# Binder mutations against Mucin-6

The target is human Mucin-6 (MUC6).

Target sequence: GHCSLEGGSFVTTFDARPYRFHGTCTYILLQSPQLPEDGALMAVYDKSGVSHSETSLVAVVYLSRQDKIVISQDEVVTNNGEAKWLPYKTRNITVFRQTSTHLQMATSFGLELVVQLRPIFQAYVTVGPQFRGQTRGLCGNFNGDTTDDFTTSMGIAEGTASLFVDSWRAGNCPAALERETDPCS

Starting minibinder sequence: DTLREEAMRLFDEARKLMEEAERAFEAGNFEEAFRLAKEAGRLIEEAIREAYEAIKEHWLDPVTYLLLRYAEWLAEIVEEFIERVEEEL

Structure prediction before any mutation:
Amino acid sequence: GHCSLEGGSFVTTFDARPYRFHGTCTYILLQSPQLPEDGALMAVYDKSGVSHSETSLVAVVYLSRQDKIVISQDEVVTNNGEAKWLPYKTRNITVFRQTSTHLQMATSFGLELVVQLRPIFQAYVTVGPQFRGQTRGLCGNFNGDTTDDFTTSMGIAEGTASLFVDSWRAGNCPAALERETDPCS
Amino acid sequence: DTLREEAMRLFDEARKLMEEAERAFEAGNFEEAFRLAKEAGRLIEEAIREAYEAIKEHWLDPVTYLLLRYAEWLAEIVEEFIERVEEEL
Repeated sequence: GHCSLEGGSFVTTFDARPYRFHGTCTYILLQSPQLPEDGALMAVYDKSGVSHSETSLVAVVYLSRQDKIVISQDEVVTNNGEAKWLPYKTRNITVFRQTSTHLQMATSFGLELVVQLRPIFQAYVTVGPQFRGQTRGLCGNFNGDTTDDFTTSMGIAEGTASLFVDSWRAGNCPAALERETDPCS
Repeated sequence: DTLREEAMRLFDEARKLMEEAERAFEAGNFEEAFRLAKEAGRLIEEAIREAYEAIKEHWLDPVTYLLLRYAEWLAEIVEEFIERVEEEL
């Protein structure tokens, strides 16, 4: 299964359903019982600076009970807040420089992440067949059916990307209604 | 942080109870499977409440959000399991 995060906040799910959204938050891309230690892959989006409504990917995070691996657009890789030299290896995860412009995170549990650093920060997620039907998040549910790829965190299939994406927030960020700017107290 | 840790503890205990409930179900001990699954459901509901309180009192935290999403998913599994057990009782 392949999920992609490309420039302009474009996403293509494991079931090949494309969509775009506008958001400045951390979102859950993928959670699954196949990921050890309650692991999840997350994406961080921020304003791109080209227009007020444009957003782009700025970091990808693998989070579990033991690790918080952050790969950011500044090309720094951290685990649990500490910068790491590449190649960086844990028991189940290896992060290494694939090329001058790409980093790769390979795992023993069937998750692979390739991050393009330049010219545009983009990410490509690959999961093995054991994940079929066992994923949730922005990358969809990997069940071969595009009609329910917009399933929210509460298990409700939505017809619009915005409601679906907002349900997968994992951080301190405004809801969809607040995207048009609202003063915070 | 303490609220998140308590929510994690409750979630972990609920998962262990569900593993025991599934073993009891496979062994044909449906009354025990039901009892264990009901207790797991109770712990999951409490874990969800603790996670929501942690979010309200502190900055929104990706770790706590992830825990909440896994707990909600487990709650769905427990509900489905209880329905299966009731068919055997």

Every rise, fall or lack of change described here, like every structure, is computed rather than measured.

## 1. Y70G

What does Y70G, in the binder's third helix, do to the starting design?

Result: Predicted affinity falls sharply. Binder Tyr70 rests against target Gln31, Ser32 and Asp38 and hydrogen-bonds to the backbone of Ser32 and Gly39. With glycine, no reliable bound structure emerges. Losing the side chain probably removes an anchor, and glycine may also loosen the helix.

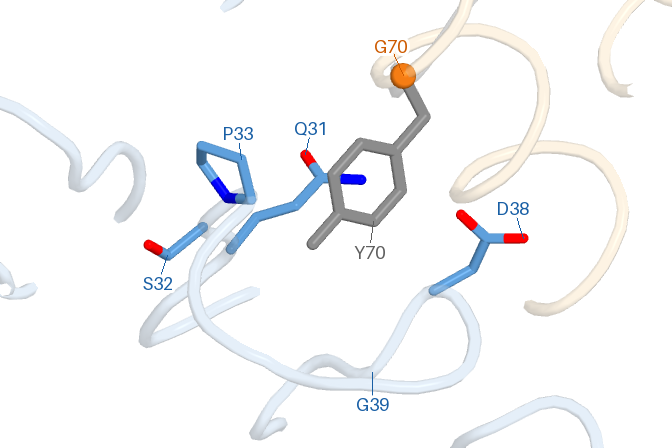
Y70G beside target Gln31, Ser32, Asp38 and Gly39, with the old side chain gray, the new residue orange and the target's residues blue. Throughout, dashed lines are the polar contacts of just the one model drawn; some don't hold up in repeat predictions, and the text doesn't count them.

## 2. W73S

One turn along that helix, how does W73S fare?

Result: There is a large fall in predicted affinity. Binder Trp73 spans two stretches of the target, Gln31 to Pro33 and Gln134 to Arg136. The serine variant cannot be placed with confidence, plausibly because so small a side chain cannot bridge them as the broad indole ring does.

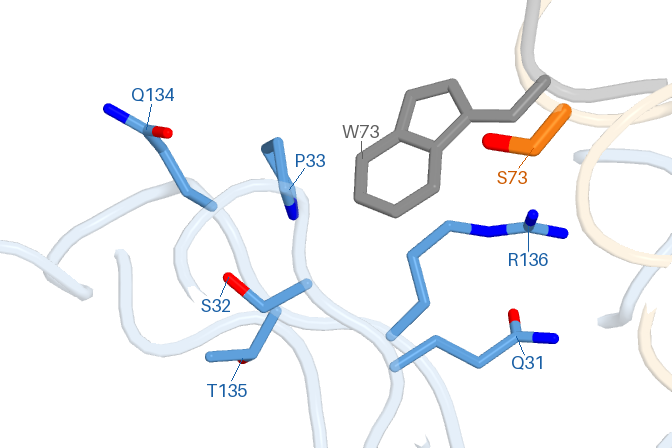
W73S with target Gln31 to Pro33 and Gln134 to Arg136.

## 3. L60D

What follows from L60D, in the loop before the third helix?

Result: Predicted affinity rises greatly, and this variant replaces the start as the current lead. Binder Leu60 lies against target Asn172, whereas Asp60 only grazes Gly171 and Asn172. These contacts do not explain the gain, though aspartate may suit the polar surroundings better than leucine.

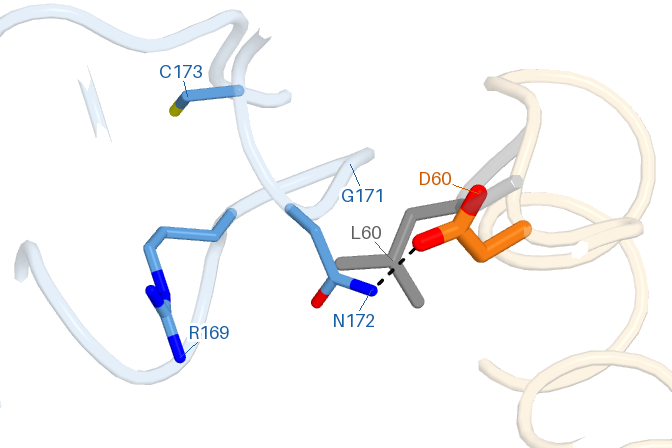
L60D near target Arg169, Gly171 and Asn172.

## 4. V63Y

Does V63Y, early in the third helix, change the outcome?

Result: Predicted affinity holds about level, so the current lead keeps valine. Both side chains meet target Leu63, which binder Pro62 now touches too. The larger ring finds no new partner, which may be why it adds nothing clear.

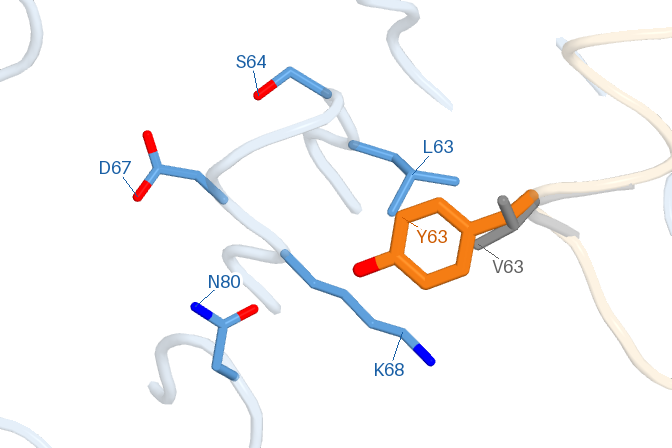
V63Y beside target Leu63 and Ser64.

## 5. L66Y

How does the current lead respond to L66Y, also in the third helix?

Result: Its predicted affinity falls steeply, and the mutation is dropped. Binder Leu66 sits on a hydrophobic patch formed by target Ala40, Met42 and Leu63. Tyrosine leaves the binding arrangement uncertain. Its longer, rigid side chain and polar tip probably fit this patch poorly.

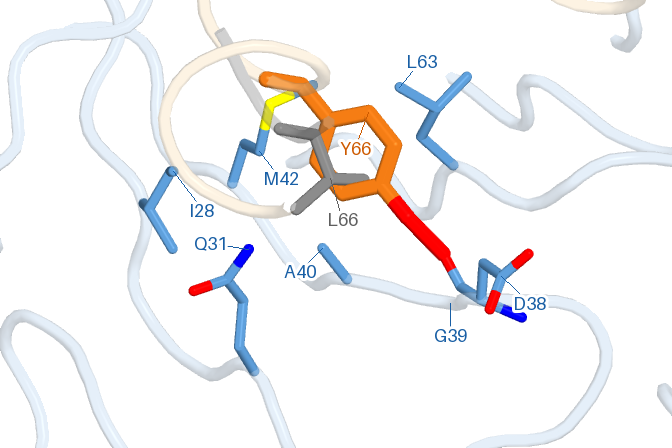
L66Y among target residues including Ala40, Met42 and Leu63.

## 6. V63W

Back at binder position 63, what does V63W do?

Result: Predicted affinity rises, and Trp63 joins Asp60 in the current lead. Valine reaches only target Leu63, while tryptophan also covers Ser64 and Arg65. That extra reach is the likely benefit, since tyrosine, also aromatic, gains neither contact and makes little difference.

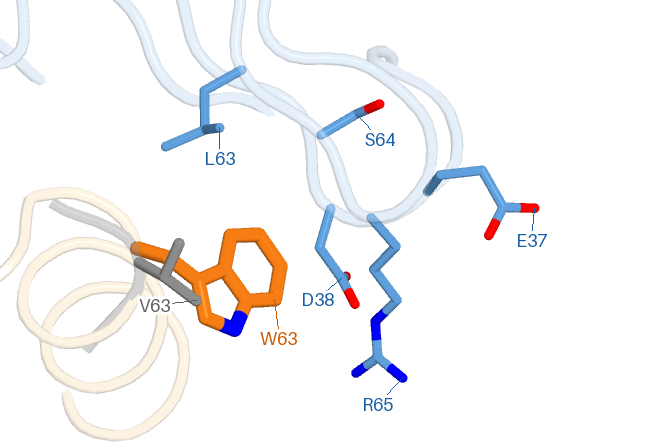
V63W with target Asp38, Leu63, Ser64 and Arg65.

## 7. H58A/P62I/Y70F

What happens when H58A/P62I/Y70F alters the loop and third helix together?

Result: Predicted affinity falls, and the current lead stands. Binder Phe70 keeps tyrosine's packing but, lacking the hydroxyl, loses the hydrogen bonds to the target backbone at Ser32 and Gly39. Binder Ile62 retains proline's contact with target Met42 and adds Thr26, Leu63 and Ala170, while position 58 has no lasting partner either way. The lost bonds are a plausible cause, but no mutation is isolated here.

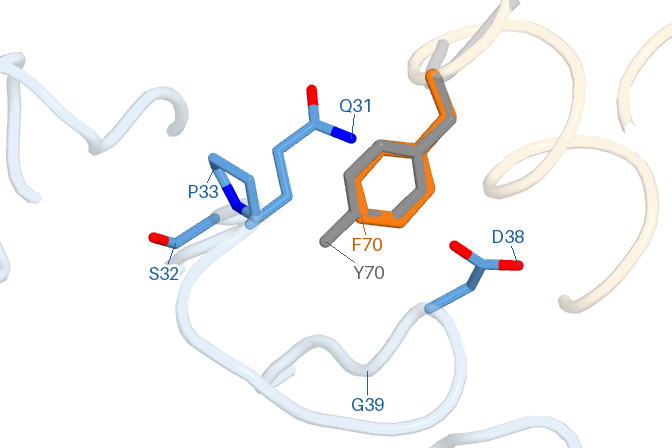
Y70F beside target Gln31, Ser32, Asp38 and Gly39.

## 8. R15A/H58A/P62I

How does R15A/H58A/P62I, which pairs two of those mutations with one in the first helix, compare with the current lead?

Result: Predicted affinity falls far below it. Alanine cannot make binder Arg15's salt bridge to target Asp38, and no dependable complex is modelled. The missing bridge may outweigh any relief of repulsion from nearby target Arg65. However, this round shares H58A/P62I with the previous one, so that pair may contribute to both falls.

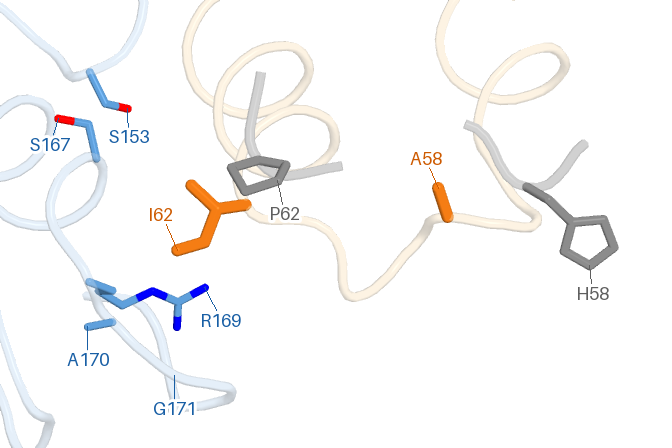
P62I and H58A near target Arg169, Ala170 and Gly171, with the old binder laid onto the new pose.

## 9. F11K/Y70T/E72M

What is the effect of F11K/Y70T/E72M, spread across the first and third helices?

Result: The set brings a large fall in predicted affinity and is discarded. Binder Thr70 hydrogen-bonds to target Gln31 but gives up tyrosine's packing and backbone bonds. Where binder Phe11 only brushes target Asp38 and Arg65, Lys11 forms a salt bridge with the former and puts a like charge near the latter. Binder position 72 stays against target Met154, and binder Leu66 loses target Leu63. Blaming the loss of Tyr70 would fit round 1, though the mutations cannot be separated.

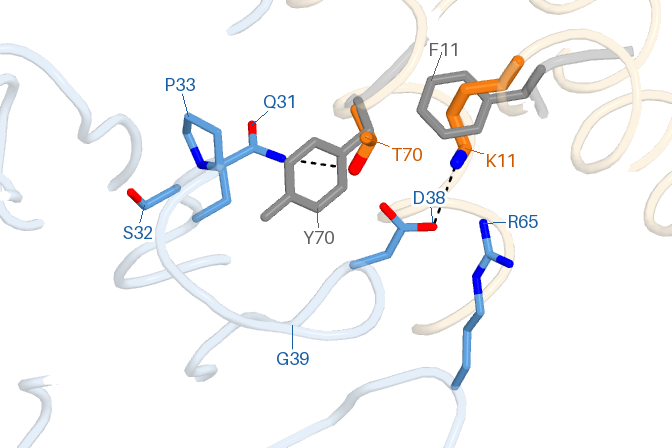
Y70T and F11K with target Gln31, Ser32, Asp38 and Arg65.

## 10. M8E/H58G/W59D

Where does M8E/H58G/W59D, in the first helix and the loop, leave the design?

Result: Predicted affinity rises, and all three mutations enter the current lead. Binder Met8 hardly reaches target Arg65, but Glu8 lies against it and forms a salt bridge. Binder Gly58 skims target Asn172, and position 59 has no persistent contact before or after.

Elsewhere, binder Tyr65 gains contact with target Arg169 and a hydrogen bond to the Gly171 backbone, while binder Trp63 trades target Ser64 for Asp38. The new charge pair and an altered loop could both contribute.

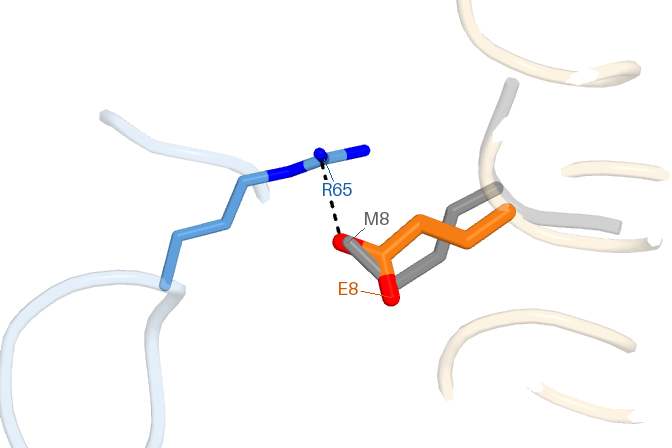
M8E beside target Arg65.

## 11. E8M/P62Y

What comes of E8M/P62Y, which restores methionine in the first helix and changes the start of the third?

Result: Predicted affinity falls heavily, so neither mutation is kept. Methionine cannot maintain binder Glu8's salt bridge to target Arg65, and tyrosine may be too bulky where binder Pro62 meets target Met42. With no trustworthy bound model, the share of each is unclear.

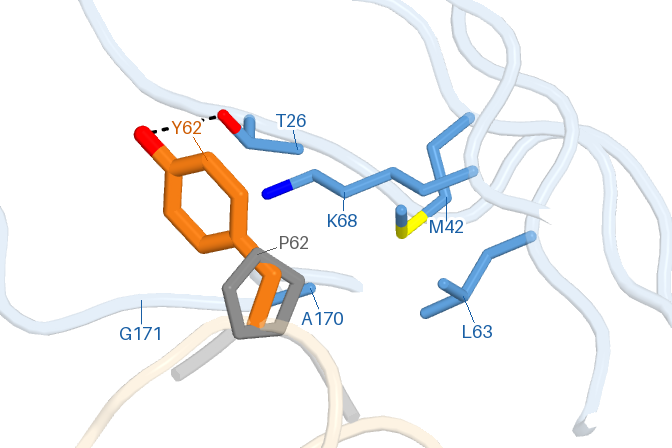
P62Y near target Thr26, Met42, Leu63 and Ala170.

## 12. E76D

Further along the third helix, does E76D make a difference?

Result: Predicted affinity is essentially unchanged, and the current lead retains Glu76. Either acid forms a salt bridge with target Arg136, suggesting that this pairing tolerates a shorter side chain. Binder Glu8 and Tyr65 lose their packing against target Arg65 and Arg169, respectively, at no evident cost.

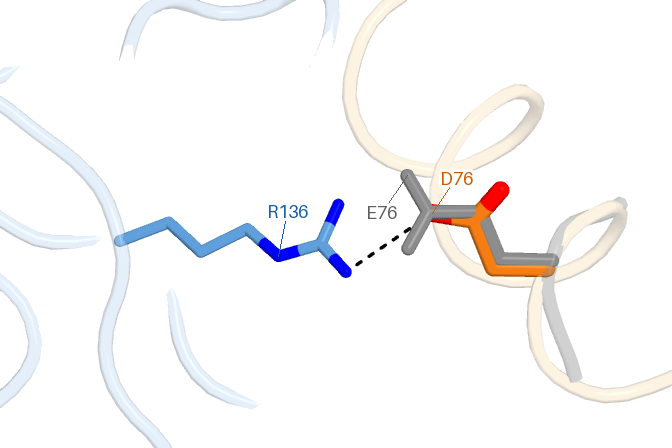
E76D beside target Arg136.

## 13. F11H/Y65T/R69Y

How does F11H/Y65T/R69Y, in the first and third helices, turn out?

Result: Predicted affinity falls a long way, leaving the current lead in place. Binder His11 makes no stable contact, and binder Thr65 keeps target Ala170 and the Gly171 backbone bond but loses packing against Arg169 and Gly171. Binder Tyr69 still meets target Ile28, Ser153 and Trp168, exchanging arginine's hydrogen bond to Ser153 for bonds to the Ser167 and Arg169 backbone.

Binder Asp60 and Pro62 gain contacts, while binder Leu66 loses target Met42. Lost packing may outweigh the additions, but these mixed changes point to no single cause.

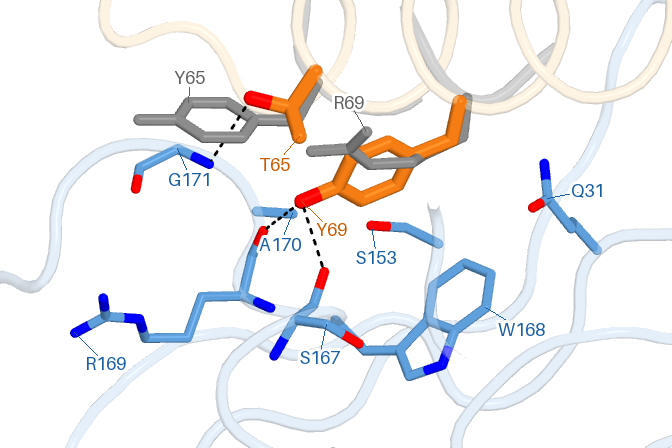
R69Y and Y65T with target Ser153 and Ser167 to Gly171.

## 14. W63D

What does W63D, early in the third helix, do to the current lead?

Result: Predicted affinity falls sharply, and tryptophan stays. Binder Trp63 covers target Asp38, Leu63 and Arg65, whereas Asp63 touches only Leu63 and forms no salt bridge with Arg65. Binder Tyr65 also loses its contact with target Arg169 and its bond to Gly171. Lost coverage, together with a charge placed against leucine, probably accounts for the fall.

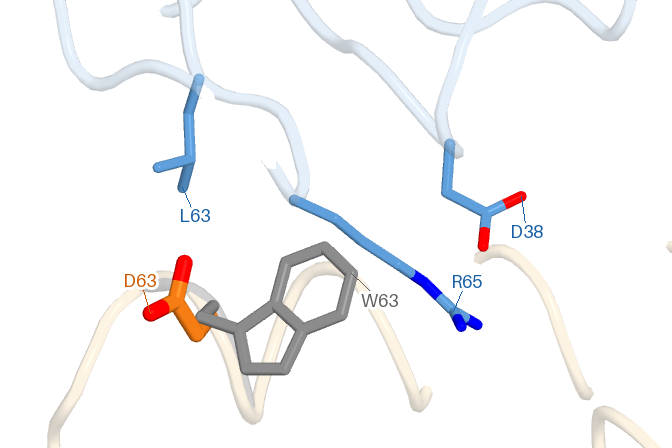
W63D with target Asp38, Leu63 and Arg65.

## The overall picture

The best design is the current lead from round 10. It carries M8E/H58G/W59D/L60D/V63W, its predicted affinity is far above that of the start, and its interface is modelled with confidence.

Final sequence: DTLREEAERLFDEARKLMEEAERAFEAGNFEEAFRLAKEAGRLIEEAIREAYEAIKEGDDDPWTYLLLRYAEWLAEIVEEFIERVEEEL

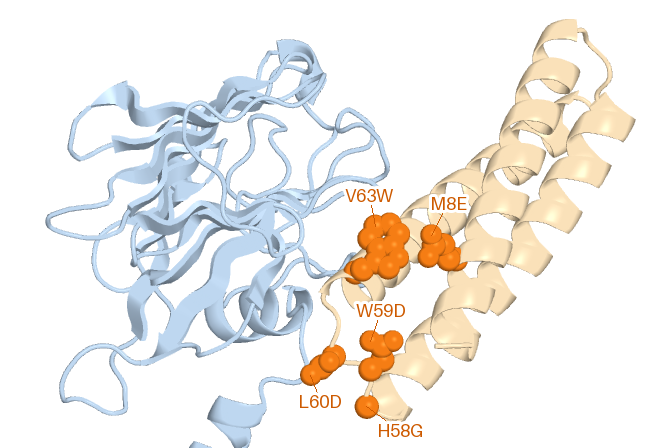
The whole final complex, with the target pale blue, the binder pale orange and the side chains that differ from the start as orange spheres.

The predictions favor an interface carried by the binder's third helix. Single mutations support a broad tryptophan at 63, a nonpolar leucine at 66, a tyrosine at 70 that both packs and bonds to the target backbone, and a tryptophan at 73 that spans two target segments. Compact Pro62, aromatic Tyr65 and long, hydrogen-bonding Arg69 also appear worth keeping, although they are changed only in combinations.

Around this core, the favored design matches the target's charges: binder Glu8 and Asp12 pair with target Arg65, binder Arg15 with target Asp38, and either acid at binder position 76 with target Arg136. In the binder's loop, the predictions prefer aspartate to leucine at 60, while Gly58 and Asp59 have support only as a set with Glu8.

The predictions argue against tiny residues at binder positions 70 and 73, tyrosine at 66 and aspartate at 63. They also caution against giving up established packing or hydrogen bonds for new contacts elsewhere.